# Recognition of a Microviridae nonstructural protein by an antibody Fv

The starting design was an antibody Fv modelled against a nonstructural protein from Microviridae sp. All structures and binding outcomes described here were computed rather than measured.

Target sequence: MEKINVYTVQDLKAQQWLEPMCMTEFQVDEWLFSAVNDLKTDWNKYSSDFVLFEMGSFDPISGELLLTTKKALRSLSSYKKQEA

Starting design: VH: QVQLQQSDAELVKPGASVKISCKASGYTLKFFGMHWAKQKPEQGLEWIGYINASEGIIKYNEKFKGKATLTADKSSSTAYMQLNSLTSEDSAVYFCKRAGDFHWGQGTTLTVSS VL: DIQMTQSPASLSVSVGETVTITCRASENIKKKLAWYQQKQGKSPQLLVYAANNLMDGVPSRFSGSGSGTQYSLKINSLQSEDFGSYYCQHEDDTTLTFGGGTRLEIK

Predicted starting complex, target first:
């Protein structure tokens, strides 16, 4: 079973955090790649104002949630497609 | 979270070539680019170049054109940097970093010794 | 391409002093600036992201500030474990730009 992490997103301008999400690493990357490249979203327009964090893990068999010190992983701008 | 594993330290003779690897999670190179940087002992960091195999983009710092060649293998999620015609000026620690990530590979020490 | 000018190149200070390291960008980088600490033989470790956001676990004596073209890292009440090198770094779509670095030596 793939490891499930707990993620959040910091909004640097609002100084607020998204509700935490339990996802695999692939799920969060796939979601953000789609969301940041959707031309209708604020994340497309302001991707550098948001930062992805990892803050724990979740075991879906035991139901145990482990929280850790929040770790800044990357700016959401890292998900924007590059133009050739 | 992304972990970057760079190849082991190398001791090589002048004039040789070396290929340093940087392995990431299995899908990383399908979506993300990779930067490479050089740091000579007790000196600053220099950007070498960038490769995004998924988008077909390779960009070099002009200083390193002809010295460094960047490639990537998406199926093994491994980026490579080949350094040619080695001299003592190439002795350094070389780092990889996923584009946009805040965290770095552990570094690969290259020693060019006659 | 963007140039980053970091100063000072080296600094020798006593424990308890306050240190300020600066980076000047050749153009507005819109707070897309990180500060890293590097101990000898180690990879750079992130201290501050997006100009003024302190990583969890980094002592509160560290702070980042600035906007536009001028950025600073401040260390209040320097501790012996703070010696090492410090770098500012900017990343745009396909390039990294580093400041020249600051070697911080404790007297």
């Amino acid at each position: 079973m793939e490891k499930i992490n707990v993620y959040t997103v910091q909004d640097l301008k609002a100084q607020q955090w998204l509700e935490p999400m339990c996802m695999t690493e692939f799920q969060v990357d796939e979601w953000l790649f789609s969301a940041v490249n959707d031309l209708k979203t604020d994340w497309n327009k302001y991707s550098s104002d948001f930062v992805l964090f990892e803050m724990g893990s979740f075991d879906p068999i035991s139901g145990e949630l482990l929280l850790t010190t929040k770790k800044a992983l990357r700016s959401l701008s890292s998900y924007k497609k590059q133009e050739a | 979270q992304v972990q970057l594993q760079q190849s082991d330290a190398e001791l090589v003779k002048p004039g040789a070539s070396v290929k340093i690897s940087c392995k990431a999670s299995g899908y990383t190179l399908k979506f993300f680019g990779m930067h490479w940087a050089k740091q000579k002992p007790e000196q600053g960091l220099e950007w070498i170049g960038y490769i995004n195999a998924s988008e077909g983009i390779i960009k070099y710092n002009e200083k390193f054109k002809g010295k460094a060649t960047l490639t990537a293998d998406k199926s093994s999620s491994t980026a490579y940097m080949q350094l040619n015609s080695l001299t003592s000026e190439d002795s350094a620690v070389y780092f990889c970093k996923r584009a946009g990530d805040f965290h770095w590979g552990q570094g690969t020490t290259l020693t060019v010794s006659s | 391409d963007i140039q980053m000018t970091q100063s000072p190149a080296s600094l020798s200070v006593s424990v308890g002093e306050t240190v300020t390291i600066t980076c000047r960008a050749s153009e507005n980088i819109k707070k897309k600036l990180a500060w890293y600490q590097q101990k000898q033989g180690k990879s750079p470790q992130l201290l501050v992201y997006a100009a003024n956001n302190l990583m969890d676990g980094v002592p509160s004596r560290f702070s980042g500030s600035g906007s536009g073209t001028q950025y600073s890292l401040k260390i209040n009440s320097l501790q012996s474990e703070d010696f090492g090198s410090y770098y500012c770094q900017h990343e745009d779509d396909t390039t990294l730009t580093f400041g020249g670095g600051t070697r911080l030596e404790i007297k």

Binder residues are marked HC (heavy chain) or LC (light chain) and numbered sequentially along each chain; unmarked residues are the target's.

HC CDR3 lay along a target strand, where HC F102 paired its backbone with L73 and HC D101 formed a salt bridge with R74. Aromatic residues of HC CDR1 leaned on the helix spanning E25 to F33, while HC CDR2 met the tail around Q82. Framework residue LC Y49 covered a hydrophobic patch, and LC D56 paired with K70. Each mutant was made from, and compared with, the best design so far, called the reference.

1. The first mutant combined HC Y27Q/D101P and LC K32R/Y49F. HC Y27 had hydrogen-bonded to E25 and D29, HC D101 had paired with R74, LC K32 had grazed S48, and LC Y49 had covered Q10, V51, F53 and A72. With these edits, predicted binding weakened sharply. No reliable pose emerged; losing a salt bridge and two hydrogen-bonding tyrosines together may have been too costly.

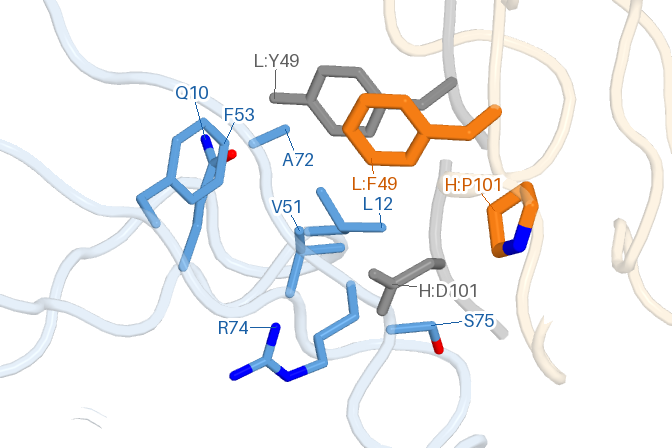
LC Y49F and HC D101P near Q10, V51, F53 and R74, with old side chains gray, new ones orange and target residues blue. Each close-up shows one of several predicted models, with close polar atoms joined by dashes; the discussion ignores those that don't recur across predictions.

2. In HC F32H/G100Y with LC Y49K, the edits replaced a ring resting on D29 and Y79, a glycine skimming R74, S75 and S78, and the tyrosine over V51 and F53. The prediction classed the mutant as strongly affinity-reducing. Its placement was uncertain, though a lysine on a hydrophobic patch was one plausible liability.

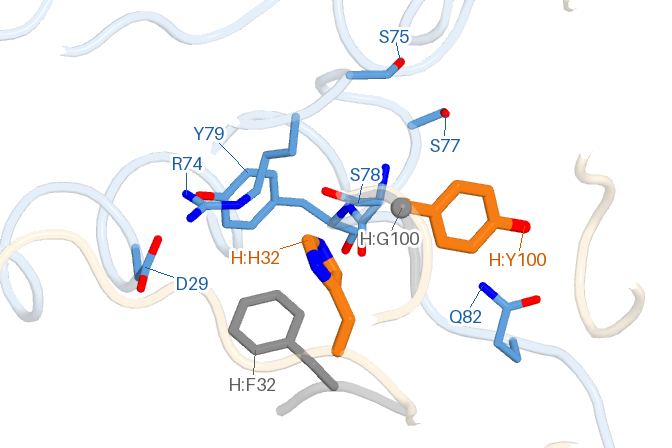
HC G100Y and HC F32H, laid onto the reference pose, near D29, R74, S78 and Y79.

3. HC H103R changed a CDR3 histidine that touched K71 and hydrogen-bonded to the A72 backbone. This binder was expected to bind more avidly than the reference, and replaced it. The arginine lay against L73, while HC Y27 gained a hydrogen bond to R74 and HC T28 met F26. This resettling apparently outweighed the arginine's closeness to the like-charged R74 and some lost aromatic packing in HC CDR1.

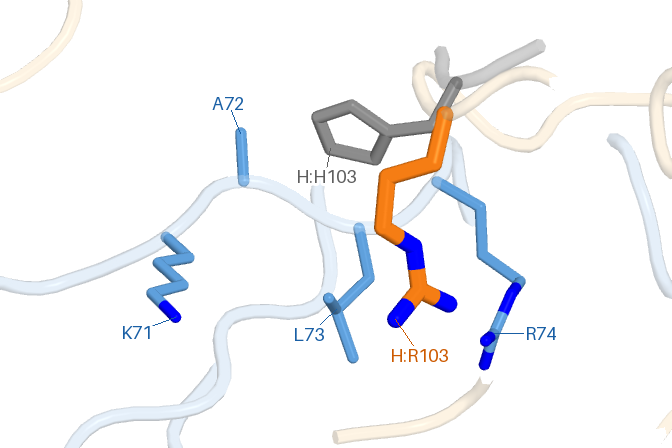
HC H103R beside K71, A72, L73 and R74.

4. HC G100K added a long cationic side chain where CDR3 had only brushed L73, R74, S75 and S78. The edit was judged a heavy loss for predicted binding. The lysine reached S78, but HC Y27 lost its bond to R74 and HC I57 left Q82. In this setting, accommodating it may have disturbed more than it contributed.

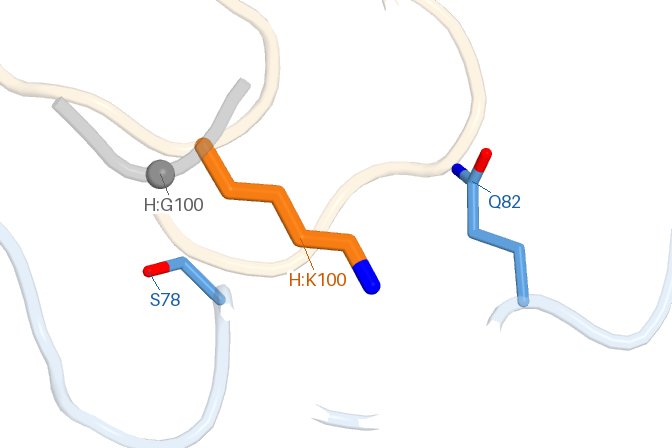
HC G100K near S78 and Q82.

5. LC D56T changed the CDR2 aspartate that rested on T69 and formed a salt bridge with K70. With threonine there, modelled binding weakened. Both target residues remained in contact, but the salt bridge was gone, suggesting that the charge had supplied something packing alone could not.

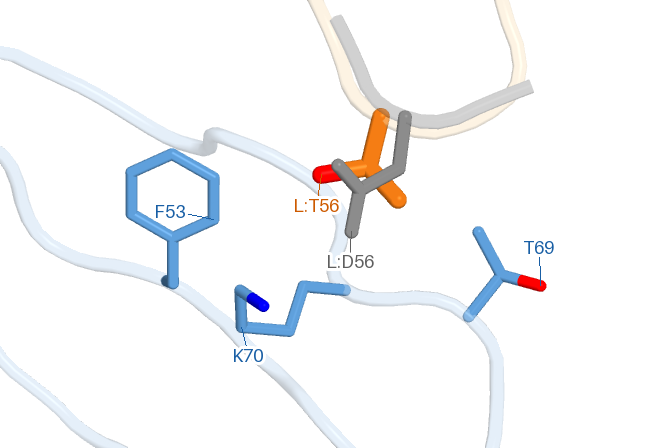
LC D56T near F53, T69 and K70.

6. LC D56K reversed the charge of the same partner of K70. The mutant was classified as affinity-reducing in the prediction. The lysine scarcely reached T69 or K70, as might be expected of one cation facing another. Both single edits thus pointed to a preference for an acid here.

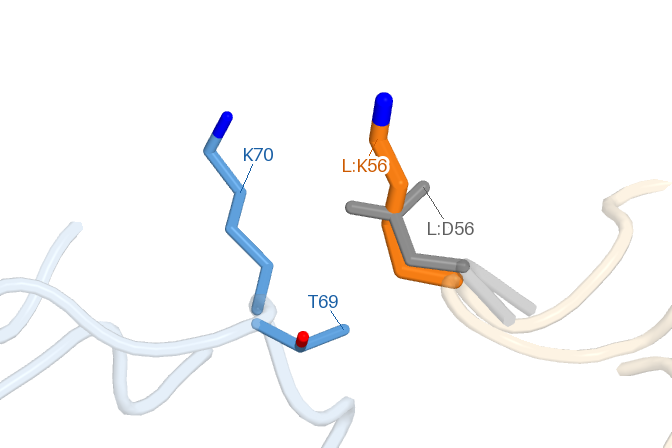
LC D56K beside T69 and K70.

7. HC R98L/D101E/R103E with LC D56N altered four charged residues. HC R98 had paired with D29, HC D101 with R74 and LC D56 with K70, while HC R103 lay on L73. The binder was predicted to bind far less avidly than the reference. HC E101 kept its salt bridge, but HC L98 and HC E103 made no lasting contact, LC N56 touched only T69, and HC F102 lost its backbone bond. The damage was probably cumulative.

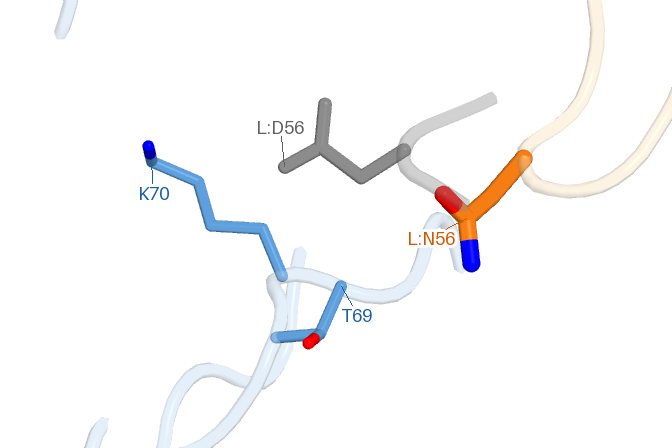
LC D56N beside T69 and K70.

8. HC F31T/Y50S/F102Q came with LC N53Y. HC F31 had covered F26, D29, E30 and F33, and HC F102 had lain along A72 to R74; HC Y50 merely grazed Q82, as LC N53 did Q10, L12 and Q15. The combination counted as a severe loss in computed binding. No dependable pose was found, and removing two well-packed phenylalanines was a likely cause.

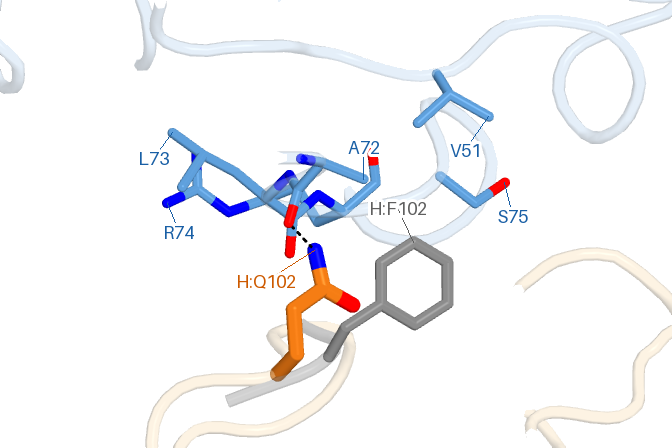
HC F102Q near V51, A72, L73 and R74.

9. HC Y50I/R98W with LC Y49N changed a tyrosine near Q82, the arginine paired with D29, and the tyrosine bonded to Q10. With these edits, predicted binding fell steeply, and the complex could not be placed with confidence. Tryptophan cannot form a salt bridge, nor can asparagine cover V51 and F53 as a ring does; either might have mattered.

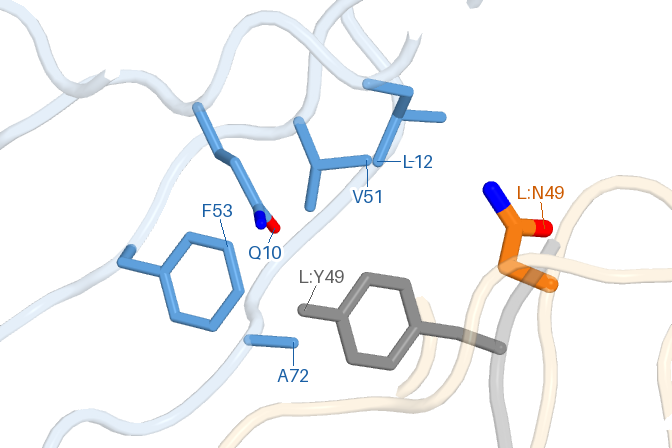
LC Y49N near Q10, V51, F53 and A72.

10. HC F31Y/G100E/R103H edited the phenylalanine on the target helix, the glycine near S75 and the arginine on L73. The computed classification was strongly affinity-reducing. HC Y31 hydrogen-bonded to E30, and HC E100 to S75 and S77, but HC H103 had no stable partner and HC Y27 lost R74. The new bonds, which carry a cost in shedding water, apparently did not compensate.

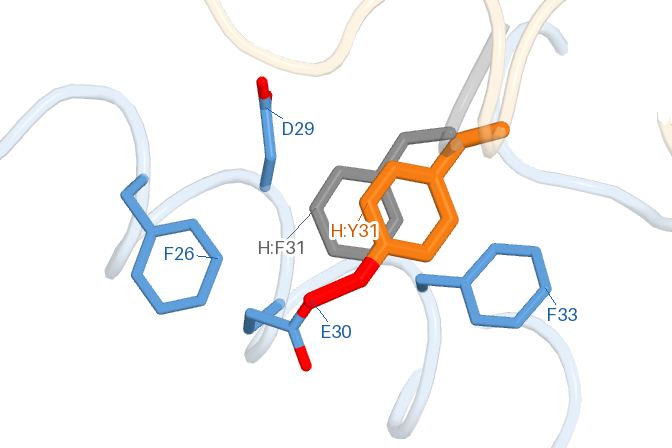
HC F31Y against F26, D29, E30 and F33.

11. HC G26Y/K30S/A99I changed three lightly engaged positions: HC G26 had grazed E25, HC K30 had no persistent contact, and HC A99 had grazed S78. This binder was expected to bind more avidly, and became the reference. HC Y26 settled on F26 and HC F32 gained packing on D29 and F33, while HC S30 and HC I99 made little or no contact. Added aromatic packing was a plausible reason, although no edit was tested alone.

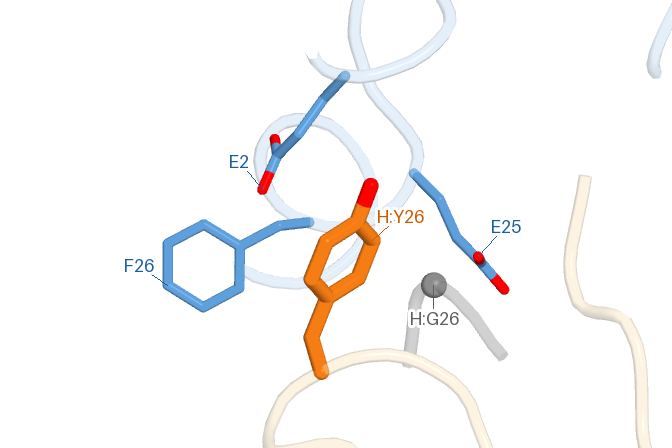
HC G26Y near E2, E25 and F26, with the old binder laid onto the new pose.

12. HC G100K was tried in the new reference, where the glycine still skimmed L73, R74, S75 and S78. It was judged a loss for predicted binding. The lysine lay against S77 and S78, and LC K32 gained a salt bridge with D49, but HC F32 left F33 and LC D93 lost its bond to Q82. Local gains again seemed to carry costs elsewhere.

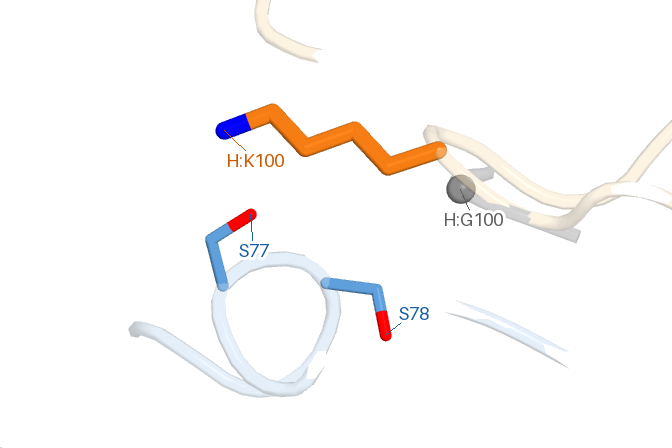
HC G100K beside S77 and S78.

13. HC Y26N/F32Q came with LC D93E/T94I. HC Y26 had rested on F26 and HC F32 on D29, F33 and Y79; LC D93 had hydrogen-bonded to Q82, which LC T94 brushed. With these edits, modelled binding weakened greatly. HC N26 moved to E25, HC Q32 bonded to the S78 backbone, and LC I94 met Q82 as LC E93 disengaged. Uncovering the aromatic F26 and F33 may have contributed.

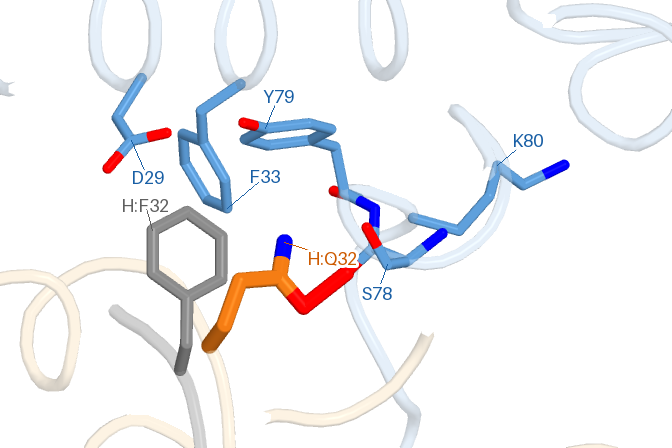
HC F32Q among D29, F33, S78 and Y79.

14. HC F31W/I57F/F102L with LC D93Y replaced residues touching, respectively, F33, the tail at Q82 and A84, the strand around L73, and Q82. The mutant was predicted to be strongly affinity-reducing. HC L102 preserved the strand contacts, HC W31 shifted to F26, D29 and E30, and LC Y93 rested on Q82. However, HC F57 lost contact and HC N52 lost its bond to Q82, suggesting that larger rings fitted poorly around the tail.

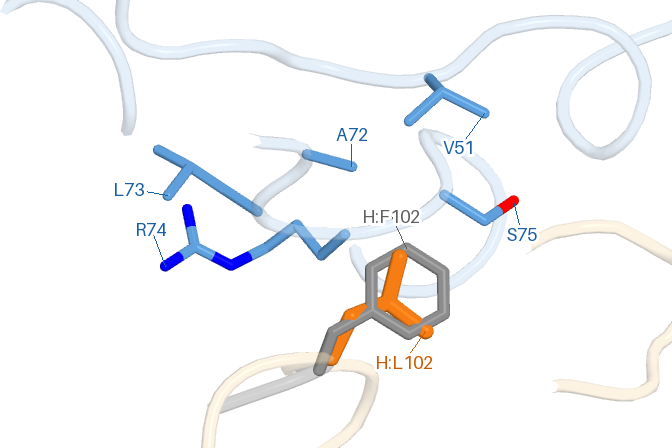
HC F102L near V51, A72, L73 and R74.

15. HC S54D placed an acid at a CDR2 position with no lasting target contact. The binder was expected to bind far less avidly than the reference. The aspartate also found no partner; elsewhere, HC F32 left F33, while contacts with E30 and Q82 appeared. These small shifts did not explain the result.

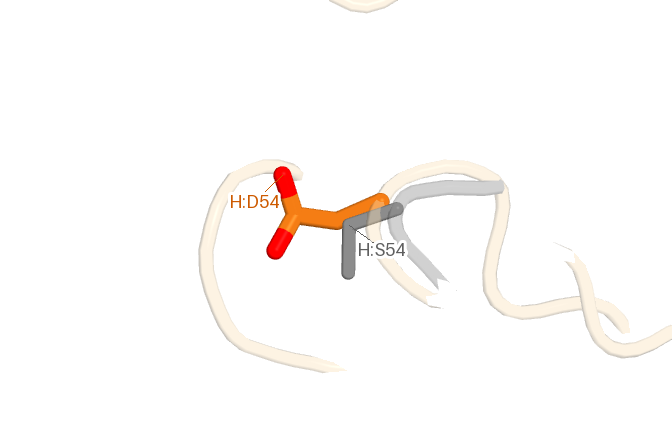
HC S54D, with no target residue close enough to be drawn.

16. HC Y26E/I57R with LC K32Q changed the ring on F26, the isoleucine on Q82 and A84, and a lysine grazing S48. The set counted as a loss for computed binding. HC E26 disengaged, HC R57 kept only Q82, and LC Q32 remained marginal. Reduced nonpolar packing was a likely reason, together with the release of Q82 by HC Y50 and HC N52.

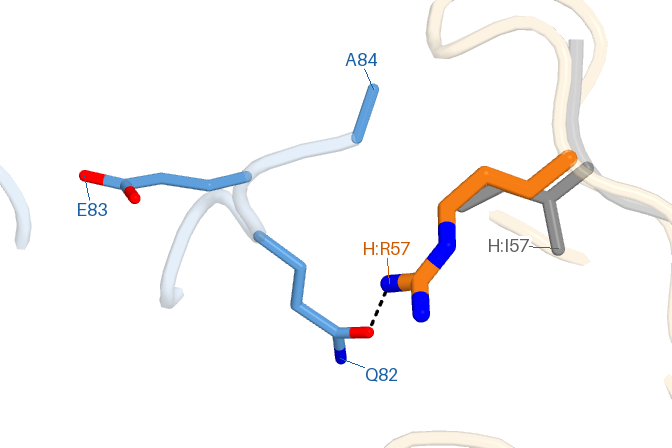
HC I57R beside Q82, E83 and A84.

17. HC F32P/S54D/G100K/D101E replaced the ring on D29, F33 and Y79, the unengaged serine, the glycine near S75 and the acid paired with R74. With these edits, predicted binding improved, and the mutant became the reference. HC K100 now paired its backbone with S75 and hydrogen-bonded to S77, while HC E101 kept the salt bridge and HC D54 stayed free. HC P32 hardly reached F33, but HC L29 and HC S30 met the helix. Proline and the longer acid may have reshaped the loops to suit the lysine, though no single edit could be credited.

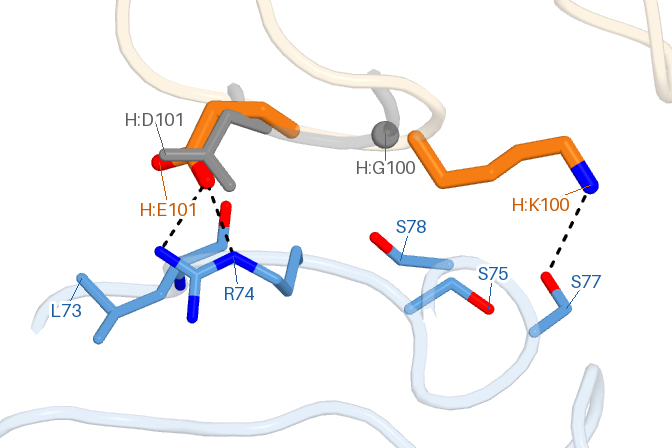
HC G100K and HC D101E near R74, S75, S77 and S78.

18. HC Y50F/I99V/K100R/E101Q exchanged four residues for close relatives. HC Y50 had hydrogen-bonded to Q82, HC I99 to S78, and HC K100 to S75 and S77, while HC E101 paired with R74. The mutant was judged a heavy loss for predicted binding. No trustworthy pose remained; removing the charge facing R74 and the hydroxyl facing Q82 were plausible causes.

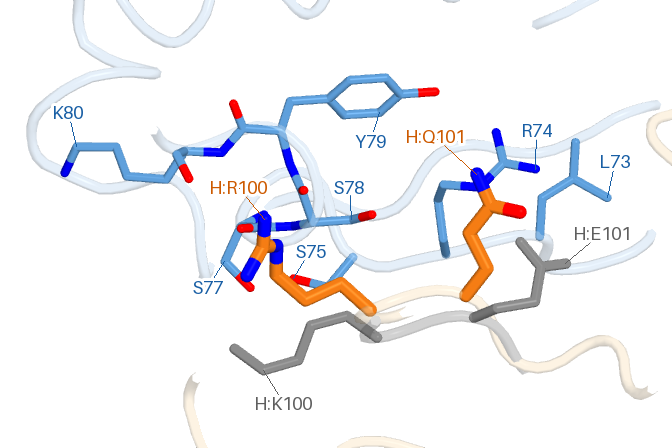
HC K100R and HC E101Q, laid onto the reference pose, near R74, S75, S77 and S78.

The best design was mutant 17, which carried HC G26Y/K30S/F32P/S54D/A99I/G100K/D101E/H103R and an unchanged LC. It was predicted to bind far better than the starting design, with a confidently modelled interface.

Final design: VH: QVQLQQSDAELVKPGASVKISCKASYYTLSFPGMHWAKQKPEQGLEWIGYINADEGIIKYNEKFKGKATLTADKSSSTAYMQLNSLTSEDSAVYFCKRIKEFRWGQGTTLTVSS VL: DIQMTQSPASLSVSVGETVTITCRASENIKKKLAWYQQKQGKSPQLLVYAANNLMDGVPSRFSGSGSGTQYSLKINSLQSEDFGSYYCQHEDDTTLTFGGGTRLEIK

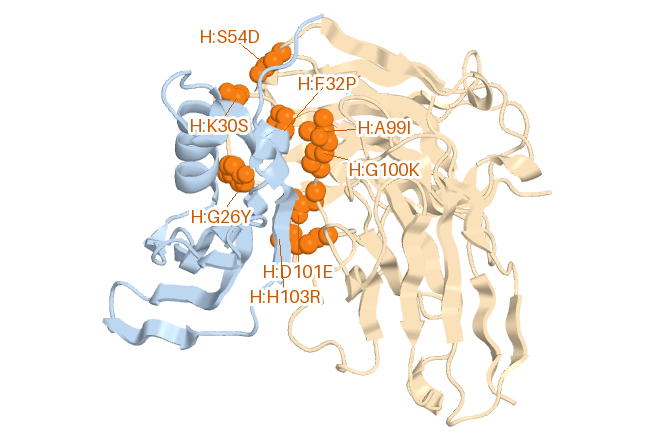
The whole final complex, with the target pale blue, the binder pale orange and side chains that differ from the start as orange spheres.

The predictions favored an interface centred on HC CDR3, with backbone hydrogen bonds from HC I99, HC K100 and HC F102 to S78, S75 and L73. They favored a hydrophobic side chain at HC 102, arginine over histidine at HC 103, and three salt bridges: HC R98 to D29, an acid at HC 101 to R74, and LC D56 to K70. Of those bridges, only the last was probed by single edits.

Around this centre, the preferred designs placed tyrosines at HC 26, against F26, and at LC 49, over V51 and F53 with a bond to Q10. They held the tail through hydrogen bonds to Q82 from HC Y50, HC N52 and LC D93, with aliphatic packing from HC I57. The predictions disfavored mutants that removed the paired charges, put small polar or charged residues in place of those tyrosines, or added rings around the tail. HC G100K and HC S54D were unfavorable alone, and were favored only together and in the company of HC F32P/D101E.